# Reshaping an antibody against 6-carboxy-5,6,7,8-tetrahydropterin synthase

The target is 6-carboxy-5,6,7,8-tetrahydropterin synthase, a bacterial enzyme from Pseudomonadota. The site spans the helix from Gln87 to Asp96, the loop after it, and a neighbouring stretch from Val39 to Asp43.

Target sequence: MEIFVKFDFAASRRLTKLPEAHPCSRVHGHTFEVQITLVGEVDPSTGFMVDFSFVEQKLDDVKAVVDHRYLNDINGLENPTTEILAQWLWQYLSRDLSTLTTISVQEHYSRGVTYRGD

Starting antibody Fv: VH: QVQLQQSGAELARPGASVKLSCKATGYTYKNSVIQWVKQRPGQGMEWIGAIVAGYSITRYTQKFKGKATLTADKSSSTAFMQLRSLASEDSAVYYCARNPSEDSPNDLGYWGQGTTLTVSS VL: QAVVTQESALTTSPGETVTLTCRSSTGAVTDIIYANWVQEKPDHLFTGLIGGTSNRFPGVPARFSGSLIGDKAALTITGAQTEDEAIYFCALQFNQKWVFGGGTKLTVL

This is the structural model for those sequences.
Amino acid sequence: MEIFVKFDFAASRRLTKLPEAHPCSRVHGHTFEVQITLVGEVDPSTGFMVDFSFVEQKLDDVKAVVDHRYLNDINGLENPTTEILAQWLWQYLSRDLSTLTTISVQEHYSRGVTYRGD
Amino acid sequence: QVQLQQSGAELARPGASVKLSCKATGYTYKNSVIQWVKQRPGQGMEWIGAIVAGYSITRYTQKFKGKATLTADKSSSTAFMQLRSLASEDSAVYYCARNPSEDSPNDLGYWGQGTTLTVSS
Amino acid sequence: QAVVTQESALTTSPGETVTLTCRSSTGAVTDIIYANWVQEKPDHLFTGLIGGTSNRFPGVPARFSGSLIGDKAALTITGAQTEDEAIYFCALQFNQKWVFGGGTKLTVL
């Protein structure tokens, strides 16, 4: 069985590897939607696959690092493309979420990045 | 208190396979992660891989893909590592380790006593 | 592939404070790269000391502490004791995979 949990955060960034003419080379803001997917089996004694409060605590911890921040000031996010942000979030969360299989990061409703820890 | 008991020393021929075991006794967490580590004299420590016991999720260092296969049996609280196509460089002491609490599932807190594998002609 | 580097040997005296370091070839050991510290005593007796870079495992003496110092993970033994003579391994976690350092042999005279 797979479950998903979502959180969002608002942050500013600039993409440092682009030409000056590119709009994303300037400081701009996004609301990022993050979805994580975990795998496991339902525990017959509780009816749950996972303790959501433990997972939500870990999401709250990472949100405290990135929310309302200028991402470029965070170690490992000096060039914070959505792809690099997804990998950074994976490194942060997979440390403590042993059954994590997928992270999806959306900066816009219609598109996003999905990362599987490869 | 959790203890990890590993299977006894193995003597094997080149080309053979062996299956090493690591049994957890005491309190066992549902999402225990069992790590496997190789130590050769003068070679330091090499992380082989890990298994999330309840879900058969495995991770390997690239070097050990195809060499090692990690499995687990929930009913006996035992993790297994099979090593195939044995060669002299597979001679080592092999350790299992696991997390000390559910809060830190990937940590290397508790260690088994090690299993010595000798591959000889 | 990351290479994790530790001091090969350090000498201290009972009651002294000693710090062991752990460096990654890929760059700074940041707060999102967990470090574990493991003690090896004679006859292959392995004991985990520190996880999550700074969290002491249950039963580990309070003289052991973990931290980040500059670009490195560090294990500090405050008031070293003769029984602390051992080999200390650090391991750094990248994408749920561990890379071990070469180990530091600590001598307590």

All structures and outcomes here are computed predictions, with no experimental affinity data behind them. Antibody residues are labelled VH or VL and numbered sequentially along each chain; residues without a chain label belong to the target.

At the start, VL lies along the helix, while VH reaches Val39 to Asp43 and the helix's far end. Each variant is built on, and compared with, the template: the best design so far.

## VH Arg30 and VL Met95

With arginine in place of VH Lys30 and methionine in place of VL Asn95, predicted affinity increases. In CDR-H1, arginine trades lysine's salt bridge with Asp43 for a hydrogen bond to the Glu41 backbone, still packing against Asp43. In CDR-L3, methionine gives up a hydrogen bond to Trp90 but spreads across Gln87, Trp90 and Gln91. A flexible, nonpolar chain plausibly suits this aromatic patch, though either replacement could be responsible. Both enter the template.

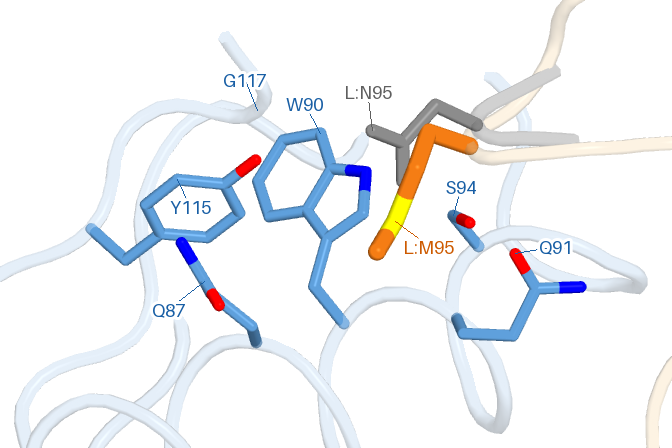
Methionine in place of VL Asn95 near Gln87, Trp90 and Gln91, with the old side chain gray, the new one orange and target residues blue. Only one of the repeated predictions is pictured each time, with dashes for its possible hydrogen bonds; the discussion ignores those that don't recur across predictions.

## VH Met30 and VL Tyr33

Methionine in place of VH Arg30, with tyrosine in place of VL Ile33, scores below the template. Methionine has no side-chain hydrogen-bond donor and loses hold of Glu41 and Asp43. Tyrosine packs against Gln91, which isoleucine only grazed, but VL Asp31 loses its backbone bond to Arg95. The added packing apparently cannot cover the losses.

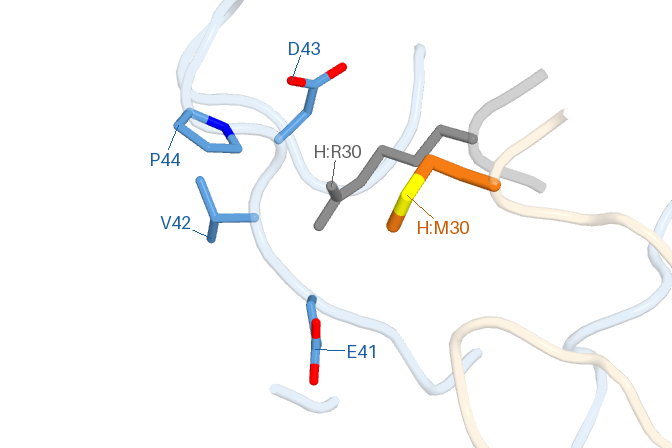
Methionine in place of VH Arg30, beside Glu41 and Asp43.

## VH Arg55 and VL His95

Arginine in place of VH Tyr55 and histidine in place of VL Met95 are together predicted to destabilize the complex. Tyrosine's CDR-H2 ring lay against Gly40, Glu41 and Thr99; arginine finds no lasting partner, despite the nearby acid. Histidine keeps Gln87 and Trp90 but exchanges packing on Gln91 for Tyr115. Losing the tyrosine ring is a plausible cost.

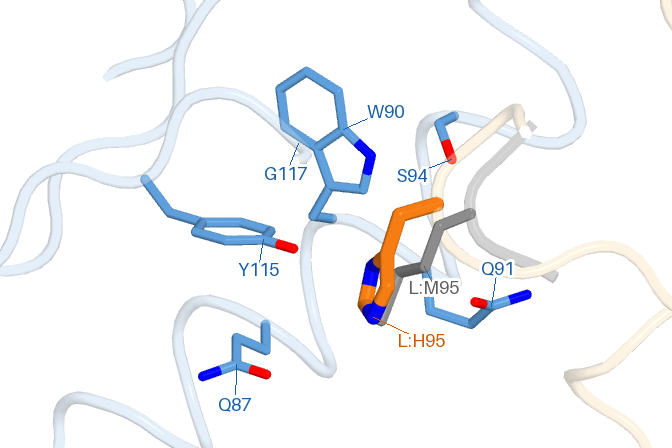
Histidine in place of VL Met95, near Gln87, Trp90, Gln91 and Tyr115.

## VH Ala52, Lys103 and Asp106

This variant puts alanine in place of VH Val52, lysine in place of VH Asp103 and aspartate in place of VH Asn106. It scores far below the template, and its placement is uncertain. Valine had packed against Ser98, while VH Asp103 hardly met the target. CDR-H3's asparagine had bonded to the backbone of Ser94 and Arg95. Aspartate cannot donate such bonds, which may contribute.

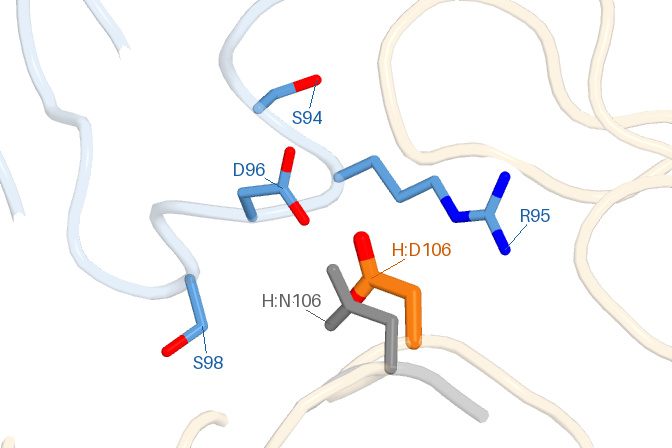
Aspartate in place of VH Asn106, near Ser94 and Arg95.

## VH Arg55 and Met59, VL Tyr93

Arginine in place of VH Tyr55 returns, alongside methionine in place of VH Arg59 and tyrosine in place of VL Gln93. Predicted affinity decreases sharply, and no reliable binding arrangement emerges. The variant removes both the ring against Gly40 and the arginine that bonded to the Ser98 and Leu100 backbone. VL Gln93 bonded to Gln91 through its own backbone, so tyrosine's effect is harder to judge.

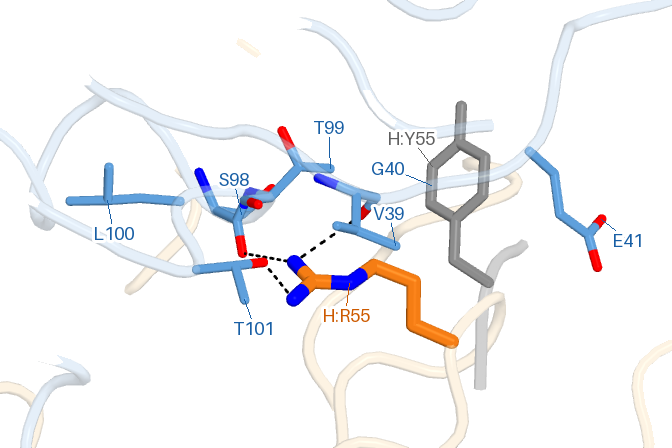
Arginine in place of VH Tyr55, near Gly40, Glu41 and Thr99.

## VL Asp34, Ser96 and Arg97

Aspartate in place of VL Tyr34, serine in place of VL Gln96 and arginine in place of VL Lys97 are jointly predicted to stabilize the complex. Aspartate keeps tyrosine's contact with Arg95, a complementary charge, but drops Asp96. Serine bonds to Trp90, whereas glutamine bonded to the Ser94 and Leu97 backbone. Arginine reaches the Gly117 backbone, where lysine had no persistent contact, perhaps adding an anchor at the target's tail. All three are carried forward.

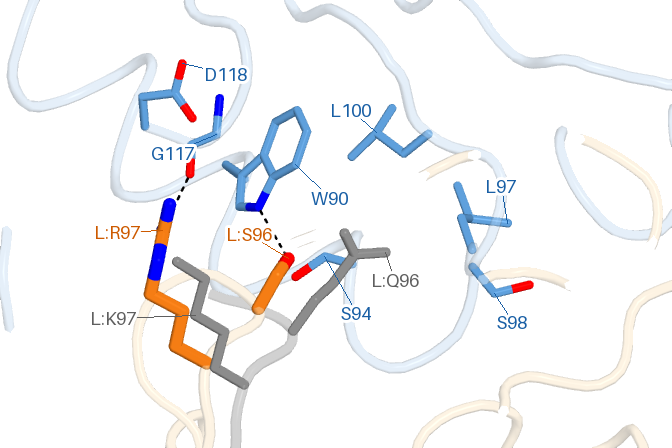
Serine in place of VL Gln96 and arginine in place of VL Lys97, near Trp90, Ser94 and Gly117.

## VH Asp31 and VL Gly34

With aspartate in place of VH Asn31 and glycine in place of VL Asp34, the design scores far below the template. VH position 31 only skims the target either way. Glycine leaves almost nothing against Arg95, and VL Ile32 stops packing there too. Tyrosine and aspartate both met Arg95, suggesting that VL position 34 needs a side chain to support it.

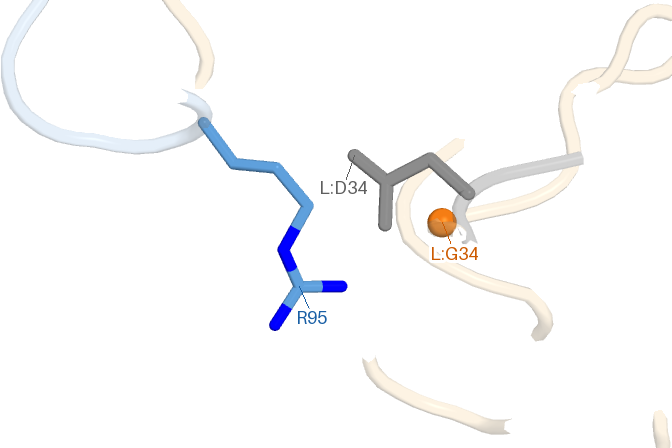
Glycine in place of VL Asp34, beside Arg95.

## VH Trp59, VL His93 and Asn97

Next come tryptophan in place of VH Arg59, histidine in place of VL Gln93 and asparagine in place of VL Arg97. The complex is predicted to be strongly destabilized, with no dependable pose. In this template VH Arg59 packs against Trp90, and VL Gln93 keeps its backbone bond to Gln91. Tryptophan may crowd the interface, and asparagine may be too short to reach Gly117.

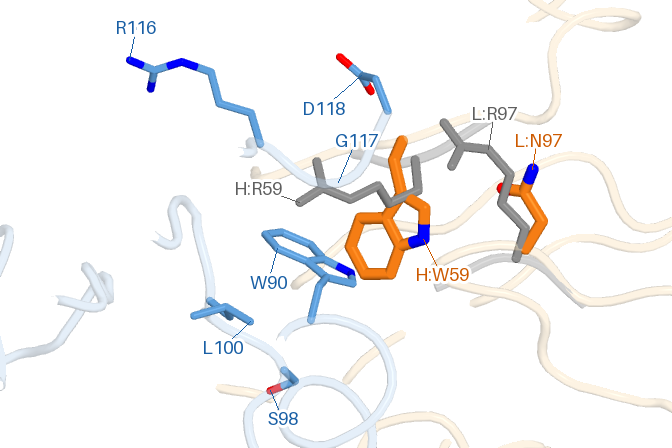
Tryptophan in place of VH Arg59 and asparagine in place of VL Arg97, laid onto the template's pose near Trp90 and Gly117.

## VH Asp30, VL Arg33 and Lys97

Predicted affinity decreases steeply with aspartate in place of VH Arg30, arginine in place of VL Ile33 and lysine in place of VL Arg97. The antibody's position becomes uncertain. The first two original residues only brush Glu41 and Gln91, respectively, so lost contacts explain little there. However, aspartate brings negative charge toward an acidic loop, and lysine previously failed to engage Gly117.

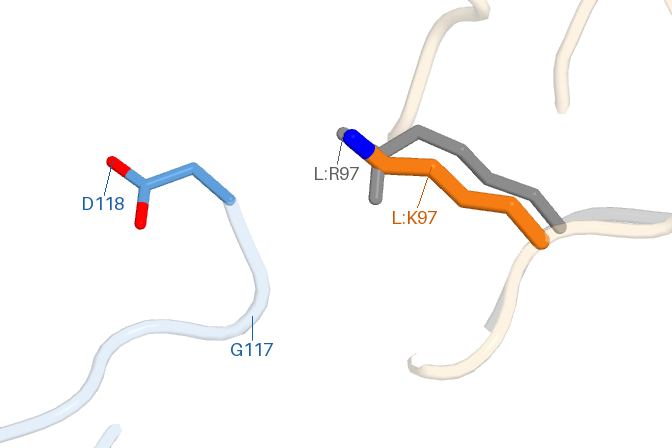
Lysine in place of VL Arg97, near Gly117 and Asp118.

## VH Trp55, VL Thr32 and Ile97

Tryptophan in place of VH Tyr55, threonine in place of VL Ile32 and isoleucine in place of VL Arg97 together score far below the template. Tryptophan keeps Gly40 and Glu41 but loses Thr99. In CDR-L1, isoleucine had packed against Trp88, Gln91, Tyr92 and Arg95; the smaller, polar threonine packs only against Trp88. The new VL Ile97 loses Gly117. With every replaced site shedding contacts, the cost may be shared.

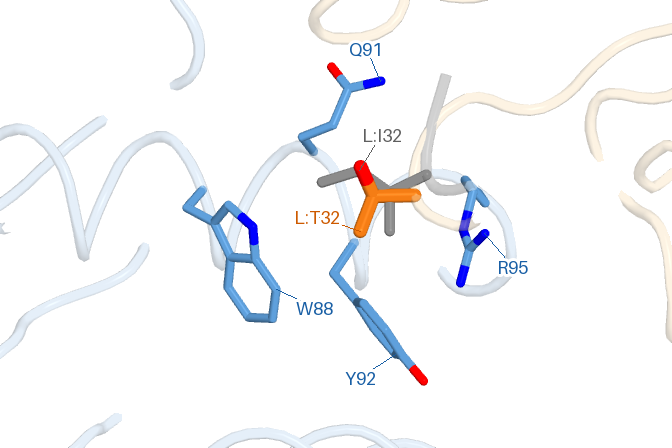
Threonine in place of VL Ile32, among Trp88, Gln91, Tyr92 and Arg95.

## VL Tyr94 and Asn95

With tyrosine in place of VL Phe94 and asparagine in place of VL Met95, predicted affinity decreases. Either ring makes only glancing contact with Gln91. Asparagine gains a hydrogen bond to Tyr115 but surrenders methionine's packing against Gln87, Trp90, Gln91 and Tyr115. Broad packing seems worth more here than that polar bond.

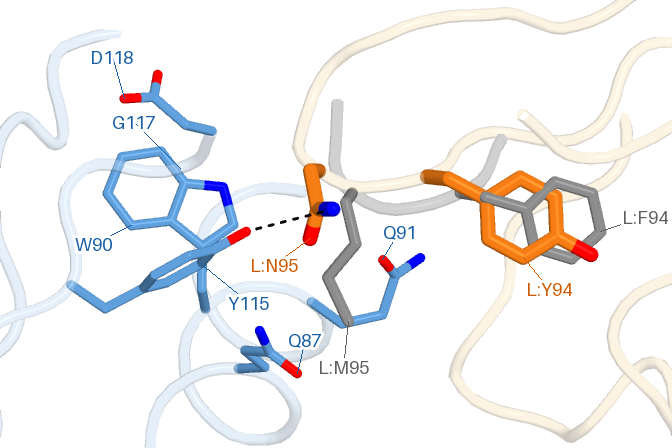
Tyrosine in place of VL Phe94 and asparagine in place of VL Met95, near Trp90, Gln91 and Tyr115.

## VL Trp32, Asn93 and Gln96

This variant carries tryptophan in place of VL Ile32, asparagine in place of VL Gln93 and glutamine in place of VL Ser96. It is predicted to destabilize the complex markedly. Tryptophan reaches Asn75 and keeps Trp88 and Tyr92, but no longer packs against Gln91 or Arg95. VL Asp31 and VL Asp34 also lose Arg95. Asparagine and glutamine preserve the bonds to Gln91 and Trp90, so suspicion falls on the bulky ring.

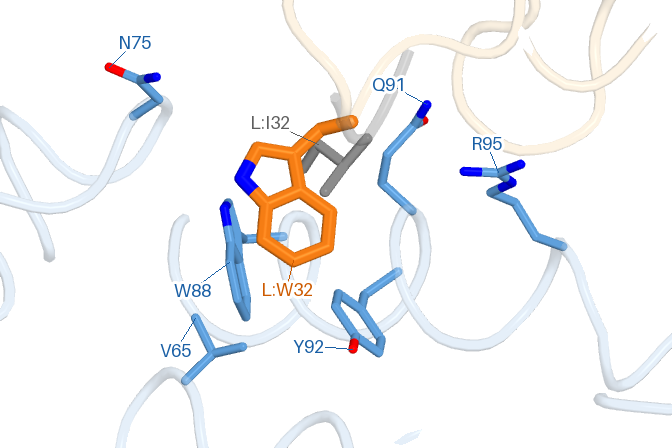
Tryptophan in place of VL Ile32, near Asn75, Trp88, Tyr92 and Arg95.

## VH Phe55 and Val57, VL Glu31

Phenylalanine in place of VH Tyr55, valine in place of VH Ile57 and glutamate in place of VL Asp31 score above the template. Phenylalanine keeps Gly40 and Thr99, adds Met49 and forms a backbone-to-backbone bond with Glu41, which VH Ser56 now also engages. Valine retains Thr99 but loses Val39; glutamate preserves the backbone bond to Arg95. The slightly smaller side chains may let CDR-H2 settle better. All three join the template.

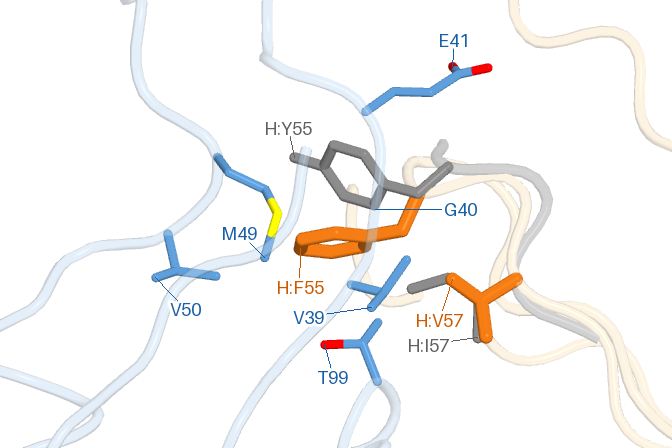
Phenylalanine in place of VH Tyr55 and valine in place of VH Ile57 near Gly40, Glu41, Met49 and Thr99, with the old binder laid onto the new pose.

## VH Met57, VL Ser94 and Gln95

Given methionine in place of VH Val57, serine in place of VL Phe94 and glutamine in place of VL Met95, predicted affinity decreases greatly. No pose can be trusted. Valine had rested against Thr99, while phenylalanine scarcely reached Gln91. Glutamine again puts a polar group where methionine covered Trp90 and Tyr115, a possible but unisolated cause.

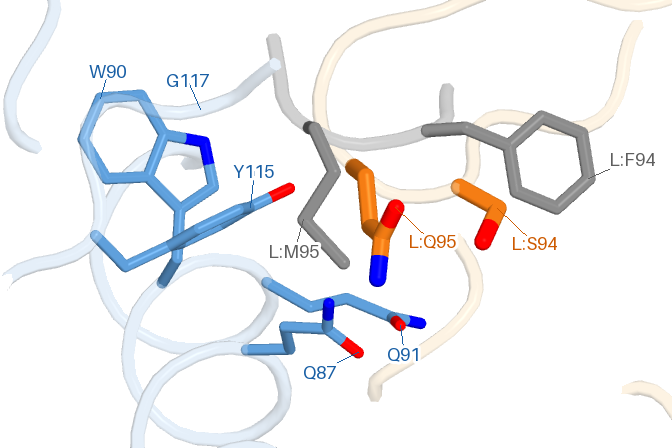
Serine in place of VL Phe94 and glutamine in place of VL Met95, near Trp90, Gln91 and Tyr115.

## VL Ile30

Isoleucine in place of VL Thr30 is predicted to stabilize the complex. Both residues pack against Asn75, though isoleucine offers more nonpolar surface. Elsewhere, VL Arg97 gains a salt bridge with Asp118 and VH Arg30 loses one with Asp43. The gain belongs to this lone replacement, although the contacts do not clearly explain it. It is carried forward.

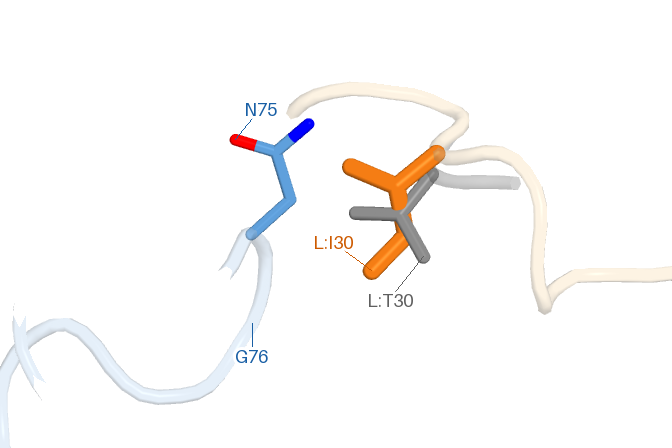
Isoleucine in place of VL Thr30, beside Asn75 and Gly76.

## VL Tyr32, Leu33 and Tyr94

Tyrosine in place of VL Ile32, leucine in place of VL Ile33 and tyrosine in place of VL Phe94 score far below the template. VL Tyr32 keeps isoleucine's contacts and adds hydrogen bonds to Trp88 and the Asn75 backbone; the other two remain peripheral. Yet VL Met95 loses Tyr115, and VL Arg97 its salt bridge with Asp118. The larger ring may shift VL, but the local contacts alone do not explain such a drop.

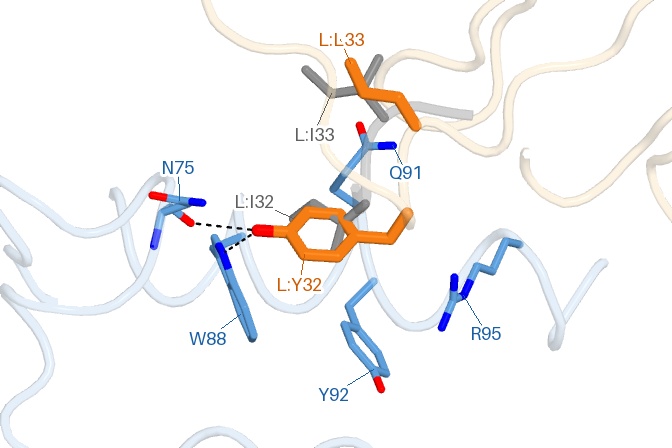
Tyrosine in place of VL Ile32 and leucine in place of VL Ile33, near Asn75, Trp88 and Gln91.

## What this target wants from a binder

The best design is the VL Ile30 variant, which scores far above the start and has a confidently predicted interface. It carries VH Arg30, Phe55 and Val57, with VL Ile30, Glu31, Asp34, Met95, Ser96 and Arg97.

Final sequences: VH: QVQLQQSGAELARPGASVKLSCKATGYTYRNSVIQWVKQRPGQGMEWIGAIVAGFSVTRYTQKFKGKATLTADKSSSTAFMQLRSLASEDSAVYYCARNPSEDSPNDLGYWGQGTTLTVSS VL: QAVVTQESALTTSPGETVTLTCRSSTGAVIEIIDANWVQEKPDHLFTGLIGGTSNRFPGVPARFSGSLIGDKAALTITGAQTEDEAIYFCALQFMSRWVFGGGTKLTVL

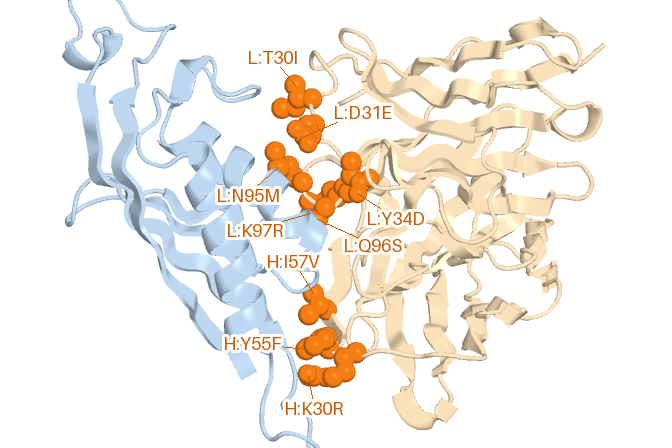
The final complex, with the target pale blue, the binder pale orange and side chains that differ from the start as orange spheres.

The predictions favor medium-sized nonpolar side chains along the helix: VL Ile32 against Trp88, Gln91, Tyr92 and Arg95, and VL Met95 across Gln87, Trp90, Gln91 and Tyr115. VL Ile30 covers nearby Asn75. Around Thr99, they favor the compact VH Val52 and Val57, with VH Phe55 lying against Gly40.

Around that packing, they favor hydrogen-bond donors facing the target's backbone: VH Arg30 at Glu41, VH Arg59 at Ser98 and Leu100, VH Asn106 at Ser94, and VL Arg97 at Gly117, where it also pairs with Asp118. VL Ser96 bonds to Trp90.

They disfavor threonine or large rings at VL position 32, glycine at VL 34, polar residues at VL 95, arginine or tryptophan at VH 55, and giving up any of those three arginines. Apart from VL Ile30, every replacement is tested in combination, so these individual preferences remain inferences.